The starting design is a 69-residue, three-helix minibinder that lies against a winged helix-turn-helix transcriptional regulator from Sphingomonadaceae. All structures and binding outcomes here are computed predictions, not measurements.

Target sequence: MCVETNLIGDVPLRQAESDEIFHHLTRRWVLQILMALNSRQMRFTCLRRAIPKVSANVLTARLRELETARLITRTNLPPPTVYQVYELGPLAQDLRPALDHLEHWKLHLSEFNRSTPLDDEQ

Starting binder: MEIFEEMRRIAEETEDGGSRLLLALAGLLYFPESEISDEVYDRLVEAIATNENLEDIIDEWERIIEEAQ

Predicted starting complex, target first:
Amino acid sequence: MCVETNLIGDVPLRQAESDEIFHHLTRRWVLQILMALNSRQMRFTCLRRAIPKVSANVLTARLRELETARLITRTNLPPPTVYQVYELGPLAQDLRPALDHLEHWKLHLSEFNRSTPLDDEQ
Amino acid sequence: MEIFEEMRRIAEETEDGGSRLLLALAGLLYFPESEISDEVYDRLVEAIATNENLEDIIDEWERIIEEAQ
């Protein structure tokens, strides 16, 4: 009947709240975790360095949530190594192009912010 | 230059709904690198869920951030 179905063809931003994946992606720190793992697999300590403002307890909780949602996996490296790494899980592989775009905009906005708020003399 | 003007400029270049969501998520990435509370962050997320277009989301974010400062 009506051809203005953009609210169906494009998930309207209002409806994104009911999407379970939207709720996972918008938990604080999750996008940063996924963006870091988009570049390479990482140990817990490497994730801490990539996201210096997140506490260890919060990072642990987010990693458990993401693992349960199958957005990341935790893998033991083959012997003789004894440590675990995190990597993007199979459900997150389709997100890689979006994560690349997010990295681009994050870098752009960060460069804009650096030239504006703290370099008052330079 | 105000960061919200830059976000509005980027929004003008982006017309499809999937890219609009990506821009909103990119905006969320910018704010956690600053000193905002979890409560302010949750308001930024709520603005995405309650507004039908990206320009309204950015306007709401500007209000939220200015109130928090």

The binder's second helix sets L22, L23, L25, A26, L29 and Y30 against a largely hydrophobic target surface that includes L31, M35, L102, W105 and L109. Its first helix runs past target W105, H108 and F112, while its third meets target F22, T26 and R28. Each mutant is made from the best design so far, called the template, and compared with it.

What does E33Q+I48D do to binding, given that E33 in helix 2 forms a salt bridge with target K106 and I48 in helix 3 rests on target F22?

It greatly weakens predicted binding, and the template stays. The mutant cannot be placed reliably on the target. A short, charged aspartate probably suits the phenylalanine ring poorly, but either edit could be responsible.

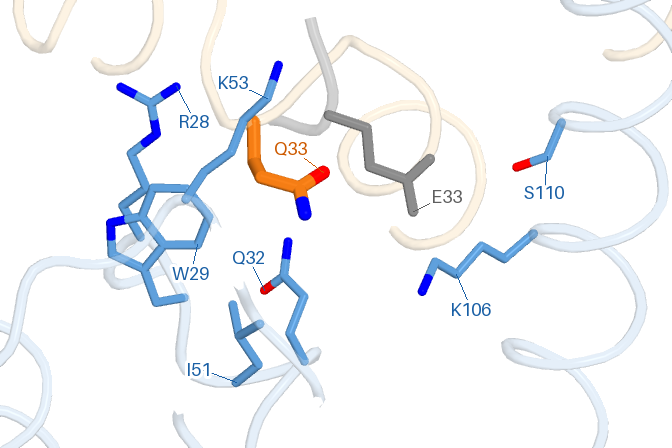
E33Q, laid onto the earlier design's pose near target Q32, K53 and K106, with the old side chain gray, the new one orange and target residues blue. Here and below, any dashes link polar atoms that lie close in one sampled model; the text goes by what most predictions agree on, which may be fewer bonds.

How would you characterise the impact of M1S+I10Q+R20S? I10 in helix 1 lies against target W105, while N-terminal M1 and helix 2's R20 make no lasting contact.

The modelled bound state is stabilised, and this mutant becomes the template. Q10 still lies against target W105, and neither serine engages the target. The contacts do not explain the gain.

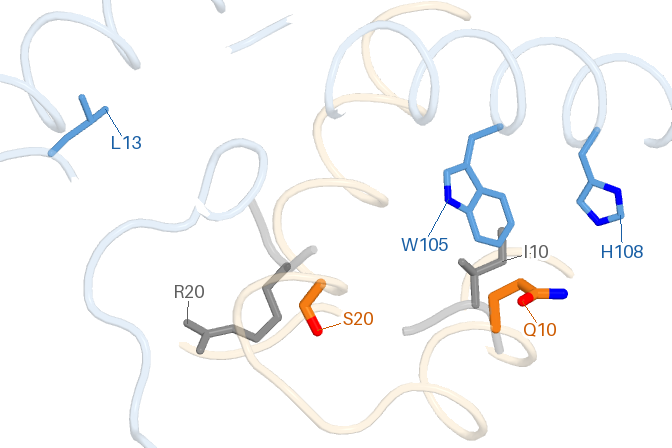
I10Q and R20S, with target L13, W105 and H108.

Does binding get worse or better with S34Q+I36V? In the loop after helix 2, S34 has no regular partner and I36 makes a backbone hydrogen bond with target R28.

Better, the prediction says, and both edits carry forward. V36 keeps the bond and Q34 grazes target N113. Binder E2 now meets target F112, and binder Y30 gains contact with target L109 and a hydrogen bond to the target's K106 backbone. The altered loop may let the helices settle more closely.

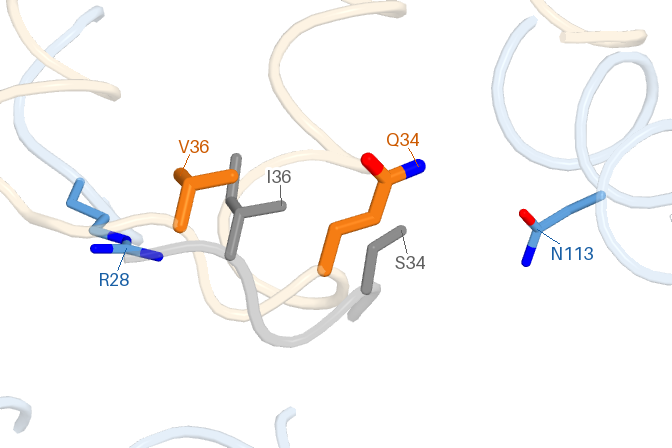
S34Q and I36V, with target R28 and N113.

Does binding rise after G18I+L22A? G18, in the loop before helix 2, brushes target D10, while L22 in that helix nestles among target I8, A98, H101 and L102.

No, predicted binding falls, and the template is unchanged. I18 reaches target G9 and D10, but A22 only skims target H101 and L102. Alanine probably leaves space unfilled, although replacing a flexible glycine could also strain the loop.

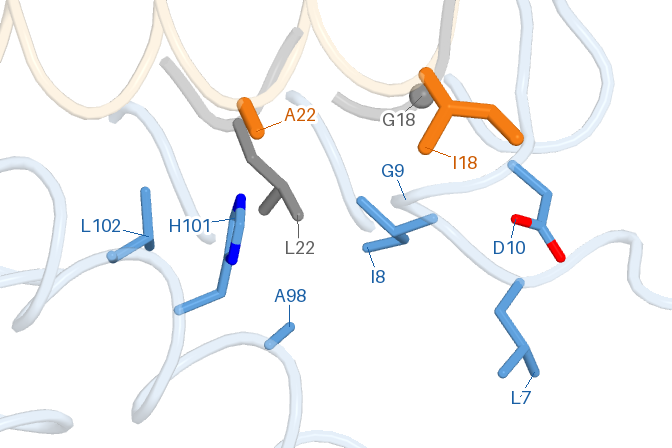
G18I and L22A, with target G9, D10, A98, H101 and L102.

Is L23K+V36F a gain, a loss or a wash? L23 in helix 2 leans on target W105, and loop residue V36 has the backbone bond to target R28.

A predicted loss, so neither edit is kept. K23 hardly reaches target W105, while F36 preserves the bond. Binder L29 picks up target L102, but binder Y30 loses hydrogen bonds to the target backbone at K106 and S110. Lysine plausibly covers the tryptophan less well than leucine, though the bulky phenylalanine may contribute.

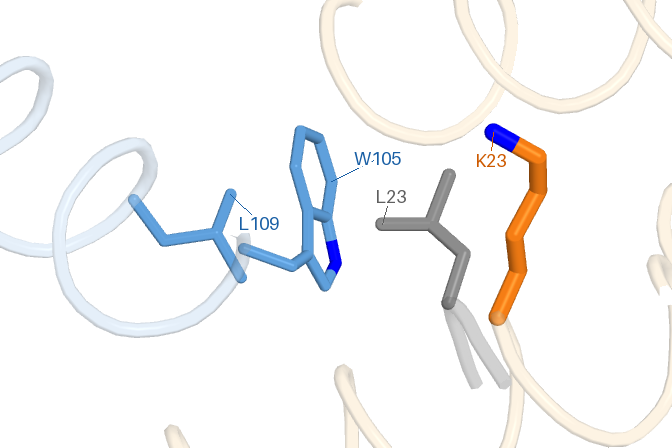
L23K, with target W105 and L109.

Would you expect L29I+V36A to help the binder engage? L29 in helix 2 fits against target L31, Q32, M35 and K106, and V36 makes the loop's backbone bond to target R28.

No, it is predicted to hinder engagement, and the template stands. A36 keeps the bond, but I29 loses target Q32. Binder Y30 trades its bonds to the target backbone for one to target N113. Isoleucine branches closer to the main chain than leucine and may fit less well, though its effect is not isolated.

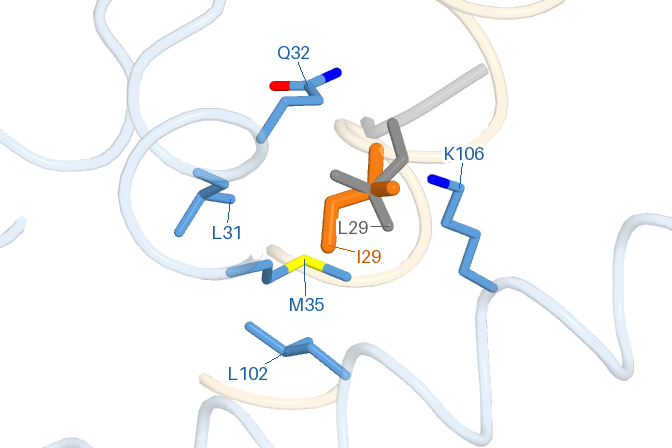
L29I, with target L31, Q32, M35 and K106.

What does E2N+P32A do to binding, when E2 in helix 1 touches target F112 and P32 in helix 2 sits against target R28 and W29?

It strengthens predicted binding, giving a new template. N2 only brushes target F112, while A32 makes a backbone hydrogen bond with target R28. Binder L21 gains target L13. Binder Y30 gains target L118 and bonds to target N113 in place of the target backbone. Removing proline may free the main chain to approach R28, although the two edits cannot be separated.

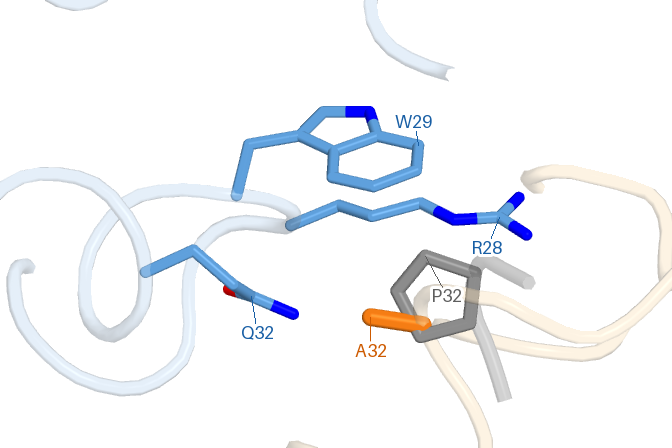
P32A, with target R28, W29 and Q32.

How does F4W+I48E affect the bound state? F4 in helix 1 contacts target L118, and I48 in helix 3 contacts target E17 and F22.

The modelled bound state is about as stable as before, so the template remains. W4 has no consistent partner, and binder L21 loses target L13, while binder Y30 and F31 lose target L118. E48 still meets target F22, perhaps because glutamate offers the ring more hydrocarbon than aspartate does. The lost peripheral contacts seem to matter little.

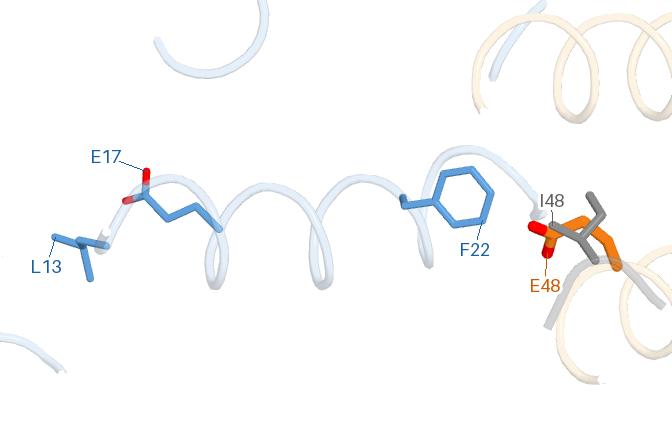
I48E, with target L13, E17 and F22.

Can you tell whether binding gets worse or better with M7L+L22E? M7 in helix 1 rests on target L109, and L22 in helix 2 on target A98, H101 and L102.

Better, as modelled, and this becomes the template. L7 only grazes target L109, while E22 lies against target H101 and hydrogen bonds to it. The gain comes despite losing binder E33's salt bridge to target K106 and contacts with target L118. A carboxylate partner for the histidine is a plausible cause, though M7L may share the credit.

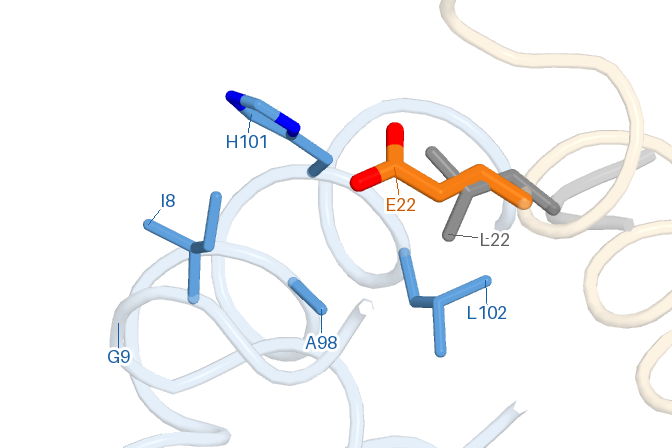
L22E, with target A98, H101 and L102.

Does binding rise after N2R+E35F? N2 in helix 1 lightly touches target F112, and loop residue E35 has no stable contact.

No, predicted binding falls steeply, and both edits are dropped. No dependable pose emerges, so contacts offer no explanation. Both edits make this acidic binder less negative, which might matter beside the target's basic residues.

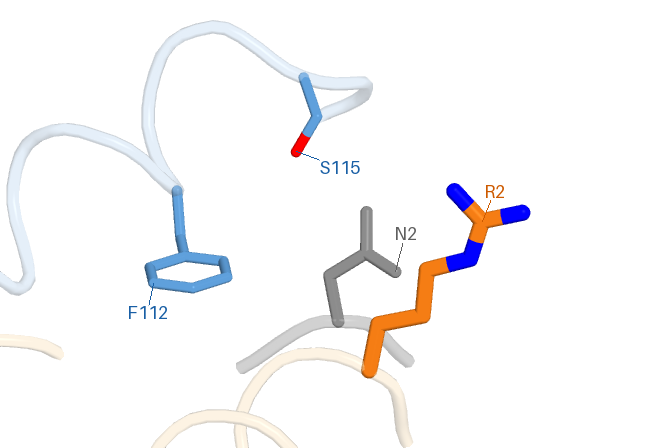
N2R, laid onto the earlier design's pose, with target F112 and S115.

A quick check on L21M+L23Q, where these helix 2 leucines cover target F22 and W105 respectively: gain, loss or wash?

A large predicted loss, leaving the template in place. The binder shifts, M21 finds no lasting partner, and Q23 sits by target A98. Binder E6 loses target H108, and binder L29 loses target Q32. Together with L23K, this suggests that the tryptophan prefers a hydrophobic neighbour, though neither mutant tests that alone.

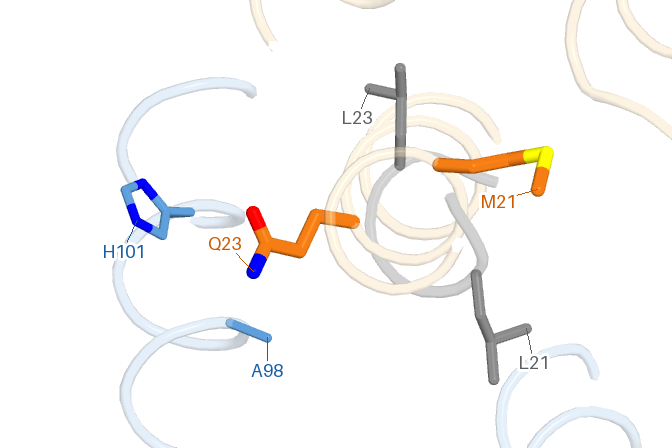
L21M and L23Q, with the old binder laid onto the new pose beside target A98 and H101.

Would you expect I3Y+E22Y to help? I3 in helix 1 skims target L109 and F112, and E22 in helix 2 hydrogen bonds to target H101.

No, it is expected to hinder engagement severely, and it is not kept. Y3 contacts target L109, and Y22 lies against target H101 and L102, bonding to their backbone. Binder V45 gains target F22, but binder E6, L21 and Y30 lose packing against target H108, F22 and L109 respectively. The larger rings may make local contacts at the expense of the wider fit.

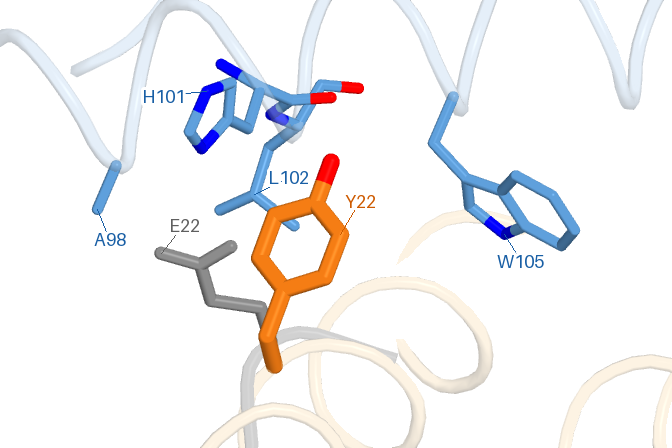
E22Y, with target A98, H101, L102 and W105.

What does L7A+V45L do to binding, with L7 in helix 1 just reaching target L109 and V45 in helix 3 resting on target T26?

It sharply weakens predicted binding, so the template holds. A7 loses contact, L45 stays on target T26, and the binder moves. New contacts form with target K106, H108 and S110, but binder E6, L21 and L25 lose packing against target H108, F22 and L31 respectively. Shrinking one side chain while enlarging another may tilt the bundle.

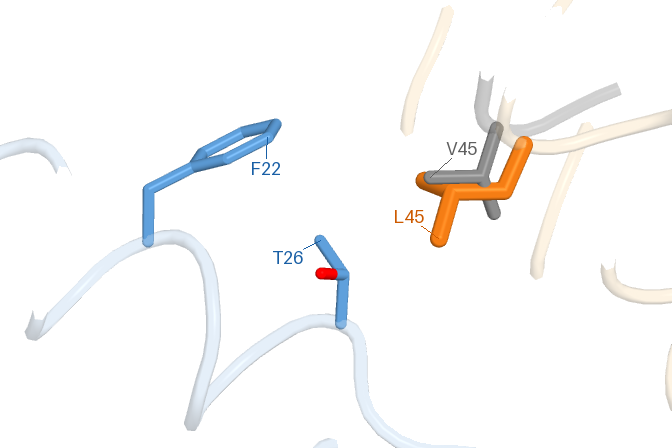
V45L, with target F22 and T26.

How would you describe the effect of E6R+E33M on the bound state? E6 in helix 1 hydrogen bonds to target H108 and lies against both it and F112, while E33 in helix 2 has a backbone bond with target K53.

The computed bound state is destabilised, and the edits are discarded. In a shifted pose, R6 keeps only target F112. M33 retains the backbone bond, and binder E35 forms a salt bridge with target K53. Losing the histidine contact is a likely cost, as may be the removal of negative charge.

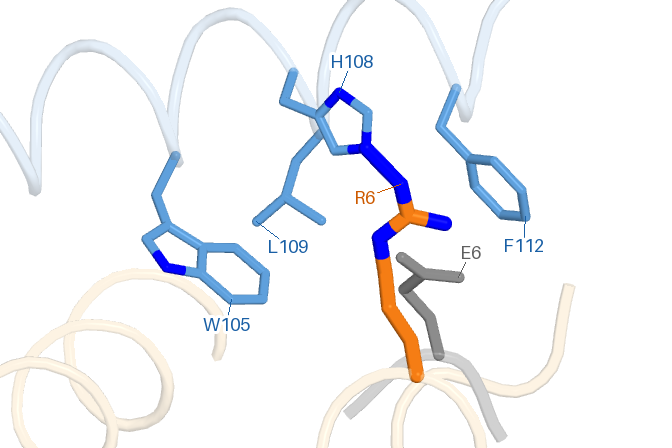
E6R, with target W105, H108, L109 and F112.

Is binding worse or better with L29A+E33R? In helix 2, L29 touches target Q32, M35 and K106, and E33 has its backbone bond to target K53.

Much worse, by prediction, and the template stays. A29 touches target L31 and makes a backbone bond with target Q32, but loses M35 and K106. R33 keeps its bond, binder E35 pairs with target K53, and binder L25 loses target L102. Alanine probably underfills the hydrophobic centre, and arginine may be unwelcome near the target's lysines.

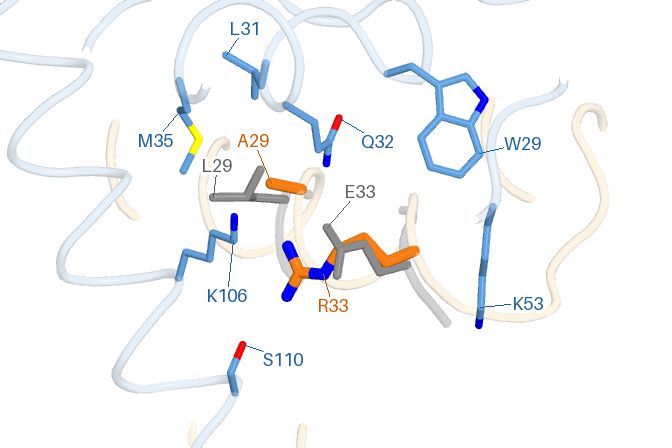
L29A and E33R, with target L31, Q32, M35, K53 and K106.

Can you determine whether binding rises after R9L+L28Q? R9 in helix 1 has no regular target partner, while L28 in helix 2 sits on target T26.

No, predicted binding drops a long way, and neither edit survives. L9 also lacks a partner, while Q28 stays on target T26 and adds a hydrogen bond to the backbone of target L25. That bond may not repay the cost of burying an amide, but the contacts alone do not explain so large a fall.

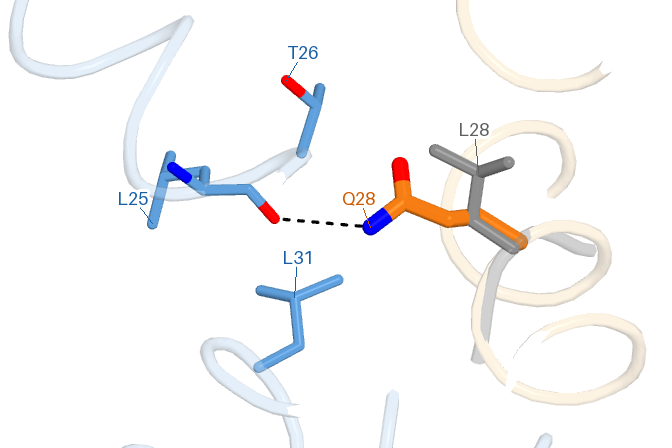
L28Q, with target L25, T26 and L31.

Should L28V+D38E help the binder engage? L28 in helix 2 rests on target T26, and D38 in helix 3 forms a salt bridge with target R28.

No, predicted engagement seems about the same, and the template is retained. V28 touches target T26 and L31, E38 keeps the salt bridge, and binder E22 gains target W105. Each edit preserves its position's chemistry, which is probably why the pair is tolerated.

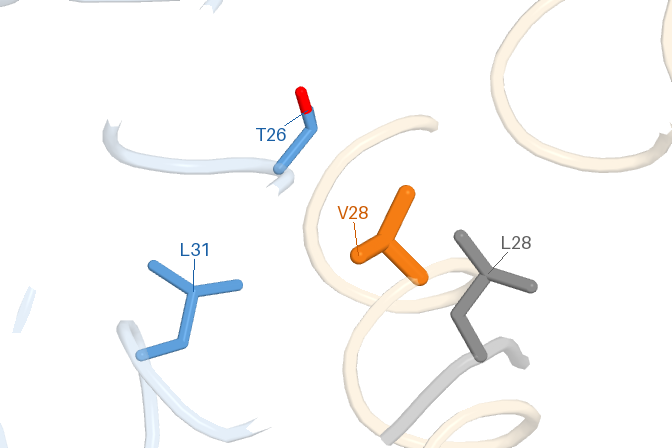
L28V, with target T26 and L31.

The best design overall is the template produced by M7L+L22E. It carries M1S+E2N+M7L+I10Q+R20S+L22E+P32A+S34Q+I36V, has a confidently modelled interface, and is predicted to bind far better than the start.

Final binder: SNIFEELRRQAEETEDGGSSLELALAGLLYFAEQEVSDEVYDRLVEAIATNENLEDIIDEWERIIEEAQ

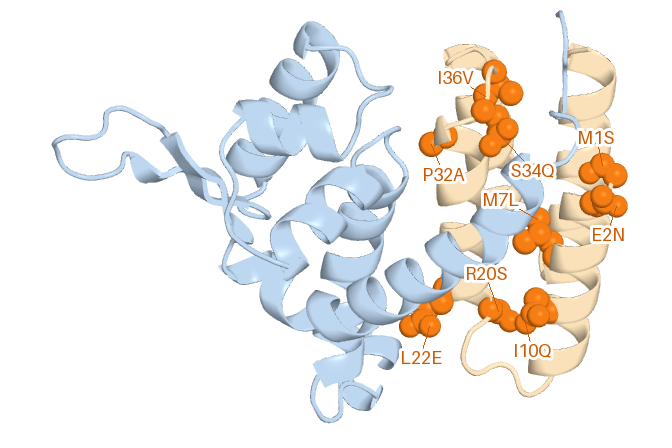
The whole final complex, with the target pale blue, the binder pale orange and side chains that differ from the start as orange spheres.

Against this target, the predictions favor a hydrophobic face on helix 2, with L21 on target F22, L23 and A26 on target W105, L25 on target L31 and L102, L29 on target Q32, M35 and K106, and Y30 on target L109 and N113. Binder position 28 appears to accept leucine or valine against target T26, while V45 and I48 in helix 3 cover target T26 and F22.

Around that face, they favor acidic side chains: E6 for target H108, E22 for target H101, and aspartate or glutamate at 38 for target R28. Binder A32, Q34 and V36 add backbone bonds to target R28, and binder Y41 lies against that arginine while bonding to the target's T26 backbone.

Because the edits come in groups, each single-position lesson is an inference. With that caution, the predictions favor avoiding polar replacements at binder positions 23 and 28, alanine or tyrosine at 22, alanine or isoleucine at 29, and loss of the acids at 6, 33 and 35.